Mutants of a minibinder against a CinA C-terminal domain-containing protein

The target is a CinA C-terminal domain-containing protein from Enterobacteriaceae. Its binding site is a β-strand available for backbone pairing, flanked by helices that present both hydrophobic and charged side chains.

Target sequence: MLACEVIPSQEETLAQTAHWITERRANHFAGLALAVSGFENEHLNFALATPDGTFALRVRFSTTRYSLAIRQEVCAMMALNMLRRWLNGQDIASEHGWIEVVESMTLSV

Starting binder, 72 residues: SNNNPPLVIYIAIKEDGVEVEMQVSPRGGASVDEILESVRKKVKKLVKETDNKKAKKVLKAIAKKAKKLINQ

Modelled complex:
């Protein structure tokens, strides 16, 4: 690879988000850590690092009519709902009318 | 940089309470305070829909932290 990976694609992978928050949880000595990654190409990554592993979802918005700022706010609310569901012992990979889950993964402890 | 997640929340559940740290890196013209206020309002709504006491406690701590950051 001659050009190296200095310029990552405009799209962060789900694995990158999951590994990032896993490391951040450890470095901050947190019990739980939640990240909402940057919104690119109508996709957004959520990751929740817990003592039981890291759970991550990649979603797509069903519409492009909202500004990036509004989409970030909506996705913050979705990430908070992911946290709420995990705390309740519920399945965190549920679909919502505005958001379609297109990928999920788990990093085991 | 633009590669920082728009929102990161760290949560520590301890014997004497729940500690929360938040990092907000808004994109697309939203202000930090606007995102924090939206987080506070949406968390309050989710608390009303939550029966689990531990989940309520964590969610309330997030709202309290967001309010504190707005008021600094």
């Amino acid at each position: 690879m001659l050009a190296c990976e200095v310029i990552p694609s405009q799209e962060e992978t789900l694995a990158q988000t999951a590994h990032w928050i896993t490391e951040r949880r450890a470095n901050h000595f947190a019990g739980l850590a939640l990240a909402v990654s940057g919104f690119e190409n109508e996709h957004l990554n959520f990751a929740l690092a817990t003592p039981d592993g890291t759970f991550a979802l990649r979603v797509r918005f069903s519409t492009t009519r909202y500004s990036l700022a509004i989409r970030q706010e909506v996705c913050a609310m979705m990430a908070l709902n992911m946290l709420r569901r995990w705390l309740n012992g519920q399945d965190i990979a549920s679909e919502h009318g505005w958001i379609e889950v297109v990928e999920s993964m788990t990093l085991s402890v | 940089s633009n590669n920082n997640p728009p929102l990161v929340i760290y949560i520590a559940i301890k014997e004497d309470g729940v500690e929360v740290e938040m990092q907000v890196s808004p994109r697309g013209g939203a202000s930090v305070d606007e995102i924090l206020e939206s987080v506070r309002k949406k968390v309050k709504k989710l608390v009303k829909e939550t029966d689990n006491k531990k989940a309520k406690k964590v969610l309330k701590a997030i709202a309290k932290k967001a309010k504190k950051l707005i008021n600094q």

The binder's first strand pairs with the target from Gly31 to Val36, while its two helices cover the helical surface from Glu73 to Leu87. All structures and binding changes described here come from computational prediction, and none is a laboratory measurement. Each mutant is made from, and compared with, the current lead, initially the starting binder.

1. The main point about E34M is that it leaves the predicted interaction with the target essentially alone. Glu34, in the binder's first helix, has no stable target contact, and methionine only grazes target Glu73. The position seems too peripheral for a hydrophobic side chain to add much, and Glu34 stays.

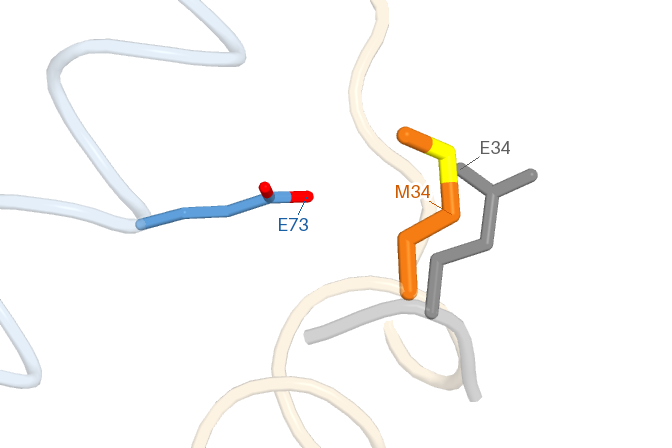
E34M beside target Glu73, with the old side chain in gray, the new one in orange and the target in blue. Here and below, any dashes link polar atoms that lie close in one sampled model; the description keeps to bonds found in a majority of the models.

2. With A30Y, the binder is expected to bind about as tightly as before. This loop alanine rests against target Ala69, whereas tyrosine reaches Phe39, Leu68 and Gln72. Among other changes, target Gln72 gains a hydrogen bond from binder Glu34 but loses one to the Arg27 backbone. Gains and losses may cancel, and the mutation is not kept.

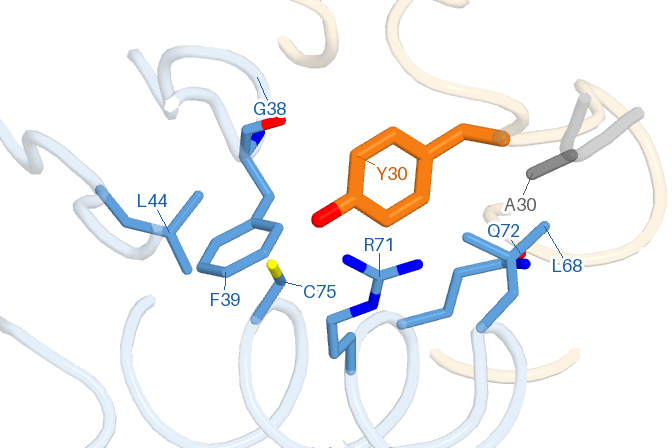
A30Y near target Phe39, Leu68 and Gln72, with the old binder laid onto the new pose.

3. Y10N/G28W/E34K is likely to be strongly detrimental to binding relative to the current lead. Tyr10, on the binder's first strand, hydrogen-bonds to target Arg24 and lies against Arg24, His28, Ala30 and Ala33; asparagine only brushes them. Binder Trp28, in a loop, makes slight contact with target Gln72, helical Lys34 finds no steady partner, and the pose shifts. Loss of the aromatic ring is a plausible cause, though the mutations are not separated. None is retained.

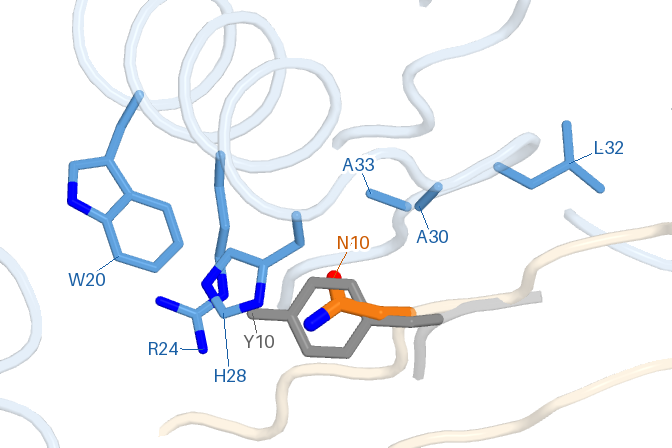
Y10N among target Arg24, His28, Ala30 and Ala33.

4. The Q23F/P26Q/N52D mutant is predicted to lose much of its affinity. Gln23, on the binder's second strand, makes a hydrogen bond to target Arg24 that phenylalanine cannot supply. In the loops, Pro26 lightly touches target Gln72, and Asn52 skims Leu87 and Asn88. The mutant cannot be placed reliably on the target, so the cause is unresolved, and the lead stands.

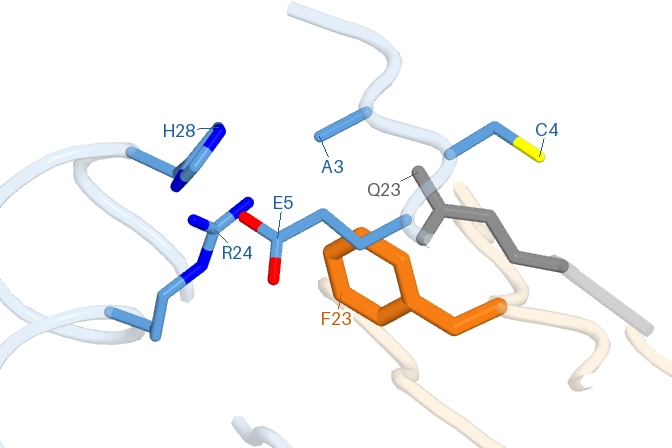
Q23F near target Arg24 and His28.

5. L46M, compared with the current lead, produces equivalent modelled binding. Leucine in this first-helix position contacts target Leu80 and Arg84. Methionine keeps both and adds Asn81, while binder Leu59 loses its contact with Arg84. Either hydrophobic side chain appears to cover the patch adequately, and leucine remains.

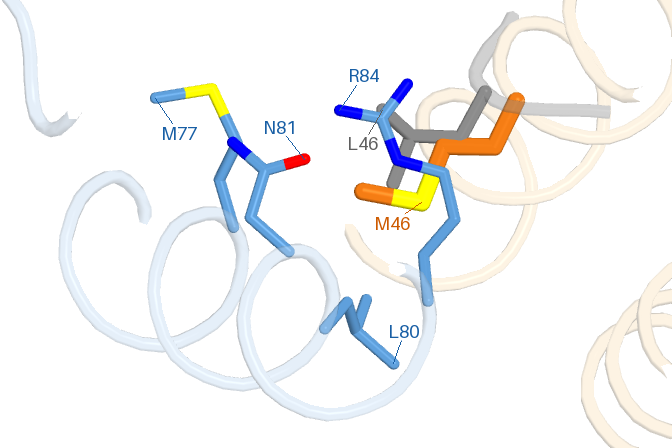
L46M against target Met77, Leu80, Asn81 and Arg84.

6. What matters about P5F/I11Q/N52L is that it greatly weakens the predicted interaction. In the lead, loop residue Pro5 lies on target Trp20, and Asn52 is peripheral. Strand residue Ile11 pairs its backbone with target Gly31 and Leu32 and sets its side chain against Leu32 and Leu83. Polar glutamine would probably suit those leucines poorly, but no dependable complex emerges and no mutation can be singled out. All three are dropped.

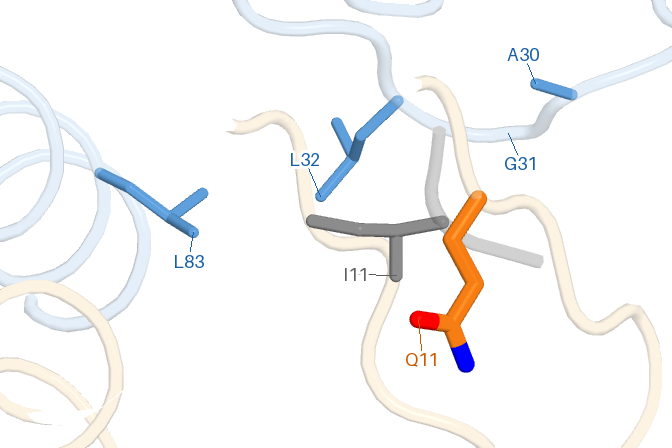
I11Q near target Leu32 and Leu83, with the mutant laid onto the earlier pose.

7. With Y10P, the binder is expected to bind far less tightly. It has no well-defined placement on the target. Proline removes the ring that covers target Arg24, His28, Ala30 and Ala33. It also lacks an amide hydrogen and restricts the backbone, which probably distorts the strand between binder Ile9 and Ile11, both paired with the target. The lead is unchanged.

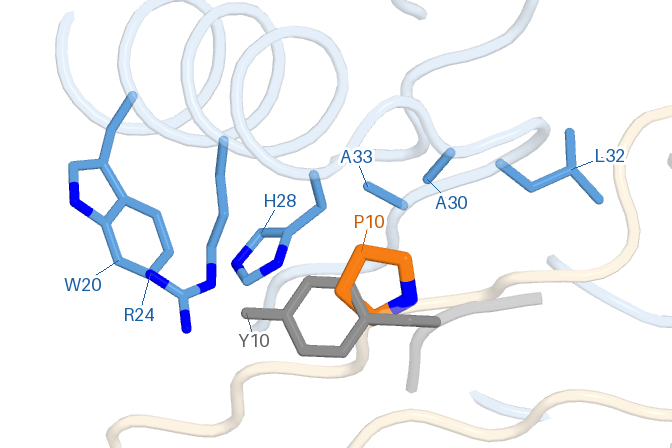
Y10P facing target Arg24, His28, Ala30 and Ala33.

8. V8L/S38G/T50D is likely to be very harmful to binding. It alters three contacts: strand residue Val8 with target Trp20, helix residue Ser38 with Glu73, and loop residue Thr50 with Arg84. Leucine might crowd the tryptophan and glycine might loosen the helix, but without a trustworthy pose or separate mutants these remain conjectures. The mutant is set aside.

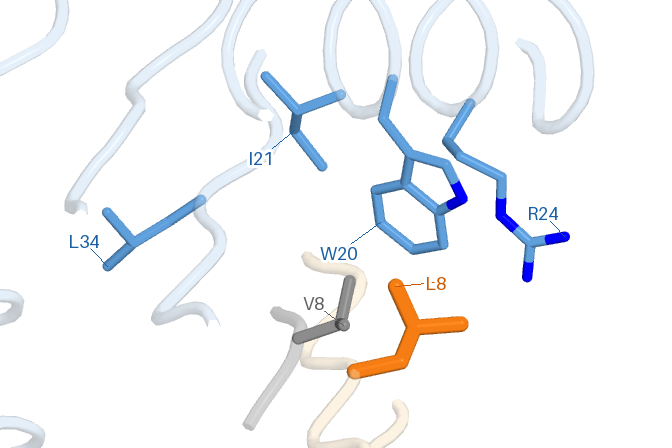
V8L near target Trp20, Ile21, Arg24 and Leu34, with the mutant laid onto the earlier pose.

9. The P26S mutant is predicted to keep the affinity of the current lead. The loop proline's slight contact with target Gln72 disappears, as does the hydrogen bond between the binder's Arg27 backbone and Gln72. These contacts therefore seem to contribute little. Pro26 is retained.

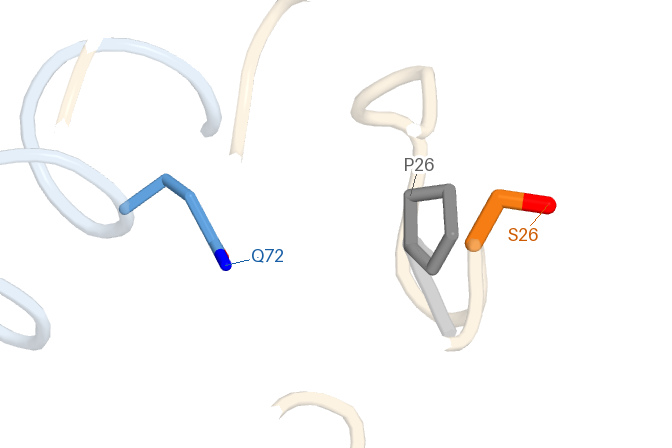
P26S beside target Gln72.

10. P6N/A55Y/L59D produces much looser computed binding than the current lead. Loop residue Pro6 only skims target Val36 and Ser37, whereas Ala55 and Leu59, in the second helix, sit against target Leu87 and Arg84, respectively. A bulky ring and a carboxylate could each disrupt this nonpolar helix face, but the mutant's placement is uncertain and the effects cannot be divided. None is carried forward.

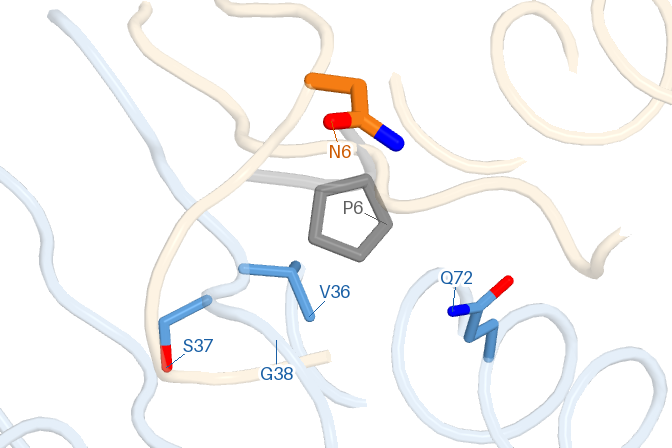
P6N near target Val36, Ser37 and Gly38, with the mutant laid onto the earlier pose.

11. The point to note about V43L is that it hardly alters the predicted interaction. Both side chains reach from the first helix to target Leu80, and binder Pro6 picks up a contact with target Phe39. The extra carbon brings no evident benefit, so the lead stands.

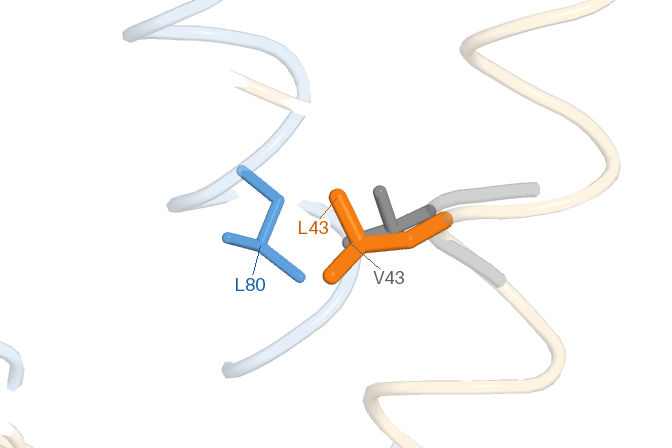
V43L against target Leu80.

12. With P5K, the binder is expected to bind more tightly. Proline in this loop rests on target Trp20. Lysine preserves that contact, adds one with Ser37 and forms a salt bridge with Glu12. Its hydrocarbon stem can lie on the aromatic ring while its charged tip reaches the carboxylate, which probably explains the gain. This mutant becomes the current lead.

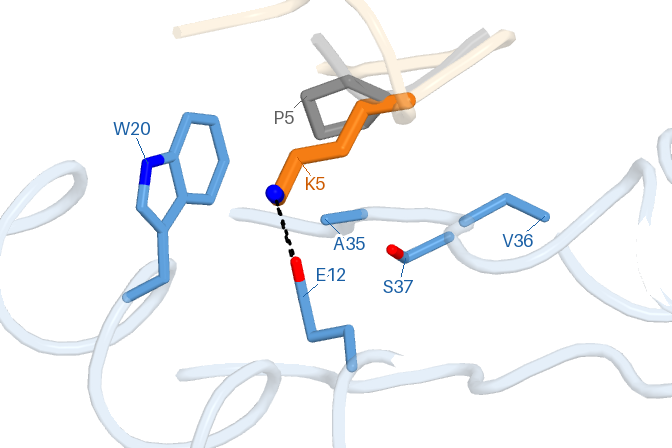
P5K with target Glu12, Trp20 and Ser37.

13. E21D is likely to be neutral for binding relative to the current lead. Glu21, on the second strand, hydrogen-bonds to target His28, which the shorter aspartate scarcely reaches. That bond appears dispensable, although the lead keeps glutamate.

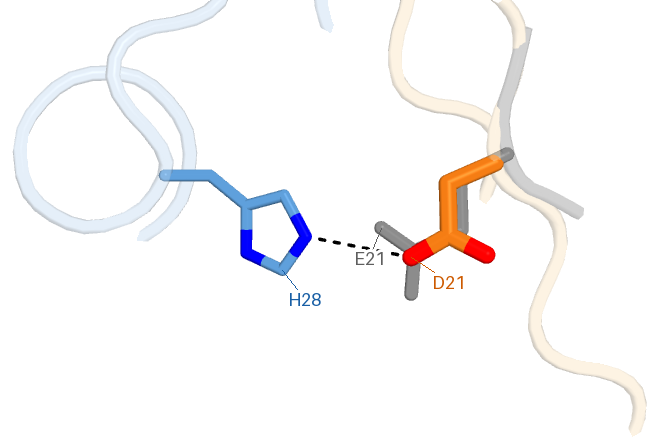
E21D beside target His28.

14. The I9L mutant is predicted to suffer a large loss of affinity. Ile9, in the middle of the first strand, engages target Leu34 through both backbone and side chain, whereas leucine holds no stable contact. The pose shifts, and binder Leu7 loses its backbone bond and packing with target Val36, although Tyr10 and Ile11 find new contacts. Isoleucine's β-branched shape, which favors extended strands, may be what keeps the pairing in place. Ile9 stays.

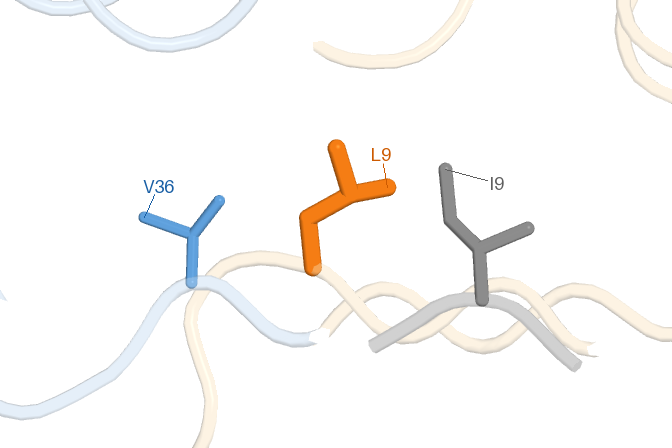
I9L near target Val36, with the old binder laid onto the new pose.

15. V43A, compared with the current lead, produces tighter modelled binding. Alanine makes less contact with target Leu80 than valine does, so direct packing does not explain the gain. Elsewhere, binder Lys41 gains a salt bridge with target Glu73, Gln23 a hydrogen bond with Arg24, and Thr50 a contact with Arg84. Leucine is tolerated at this position, but a small side chain may let the first helix settle more favorably. V43A joins P5K in the lead.

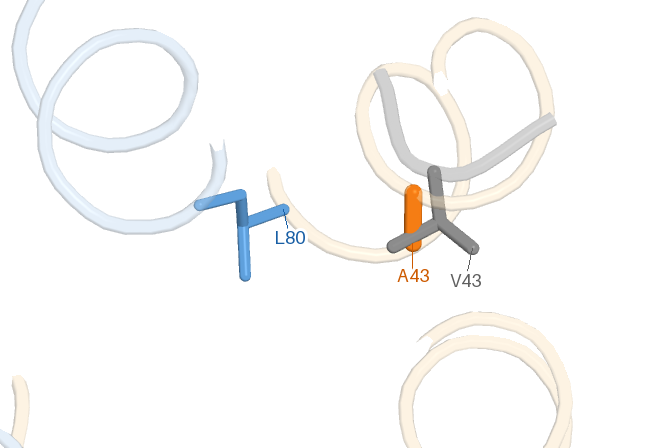
V43A beside target Leu80.

16. The main point about L7V is that the predicted interaction stays about the same. Valine keeps this strand position's backbone hydrogen bond with target Val36 but loses the packing against it, and binder Arg27 loses contact with target Phe39. Backbone pairing seems to matter more here than side-chain reach. Leu7 is retained.

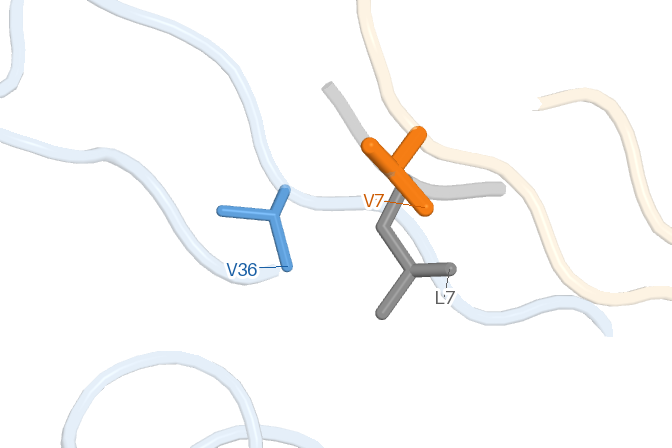
L7V beside target Val36.

17. With Y10F/E37K/K42A, the binder is expected to bind more tightly. Phe10 gives up the hydrogen bond to target Arg24 but still covers Arg24, His28, Ala30 and Ala33, suggesting that the hydroxyl is unnecessary. In the first helix, position 37 has no steady contact before or after. Ala42 keeps target Ala76 and Met77 but loses lysine's packing and salt bridge with Glu73. Less polar side chains may suit both patches, but the contacts do not clearly explain the gain and no mutation is isolated. All three enter the lead.

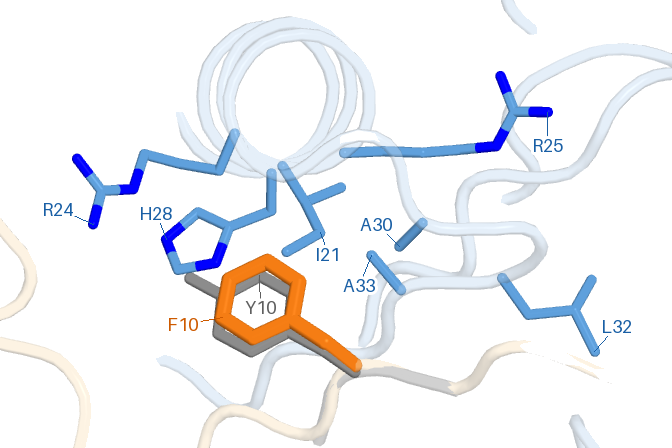
Y10F among target Arg24, His28, Ala30 and Ala33.

18. The A42S mutant is predicted to lose affinity. Serine touches target Ala76 and Met77 just as alanine does, while binder Ser38 loses contact with target Gln72. A hydroxyl held against this nonpolar patch may be costly to strip of water, and serine also favors helices less than alanine. Ala42 stays.

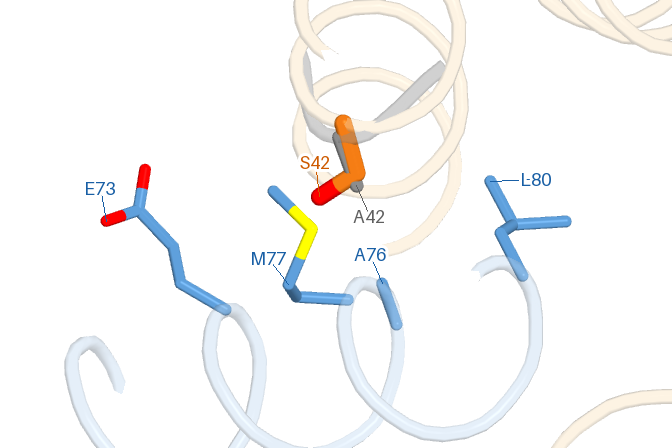
A42S near target Glu73, Ala76, Met77 and Leu80.

19. N52Y produces far looser computed binding than the current lead. Asn52, in the loop between the binder's helices, only grazes target Leu87 and Asn88. Tyrosine makes no lasting contact, and the binder adopts a different pose. Such slight contacts cannot account for so large a loss; asparagine may instead support the loop shape that positions the helices. The mutation is not kept.

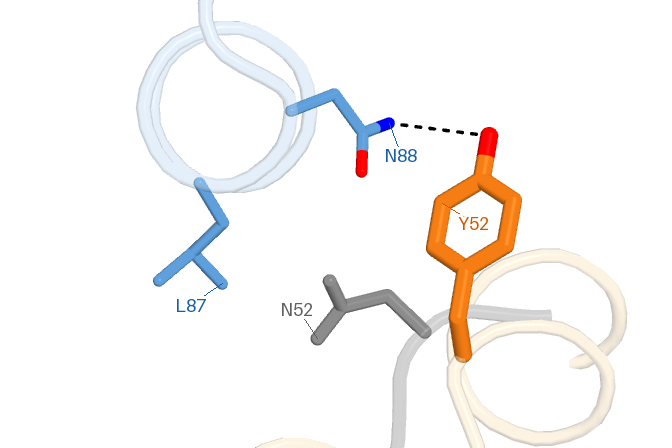
N52Y near target Leu87 and Asn88.

The best design overall is mutant 17, which carries P5K/Y10F/E37K/K42A/V43A. Its interface is modelled with confidence, and its predicted binding is far better than that of the starting binder.

Final sequence: SNNNKPLVIFIAIKEDGVEVEMQVSPRGGASVDEILKSVRKAAKKLVKETDNKKAKKVLKAIAKKAKKLINQ

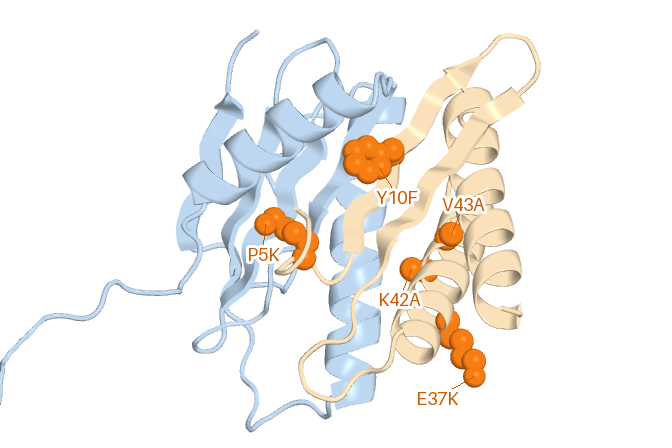
The final complex, with the target in pale blue, the binder in pale orange and side chains that differ from the start as orange spheres.

The predictions favor, above all, an intact binder strand in which positions 7, 9 and 11 pair with target Val36, Leu34 and Gly31/Leu32. Position 7 accepts leucine or valine, whereas position 9 strongly prefers isoleucine to leucine. Ile11 supplies hydrophobic contact with target Leu32 and Leu83, and Val8 with Trp20. Position 10 does best with an aromatic ring against target Arg24 and His28, and position 5 with a lysine that spans target Trp20 and Glu12.

On the helical side, the favored design has alanine at binder positions 42 and 43, facing target Ala76, Met77 and Leu80, and either leucine or methionine serves at 46. Binder Lys41 pairs with target Glu73, and the nonpolar Ala55, Val58, Leu59 and Ile62 cover target Leu80, Arg84 and Leu87. The predictions disfavor proline within the pairing strand, serine at 42 and tyrosine in place of Asn52. Polar or charged residues at 10, 11 and 59 also look unfavorable, although that evidence comes only from combined mutations.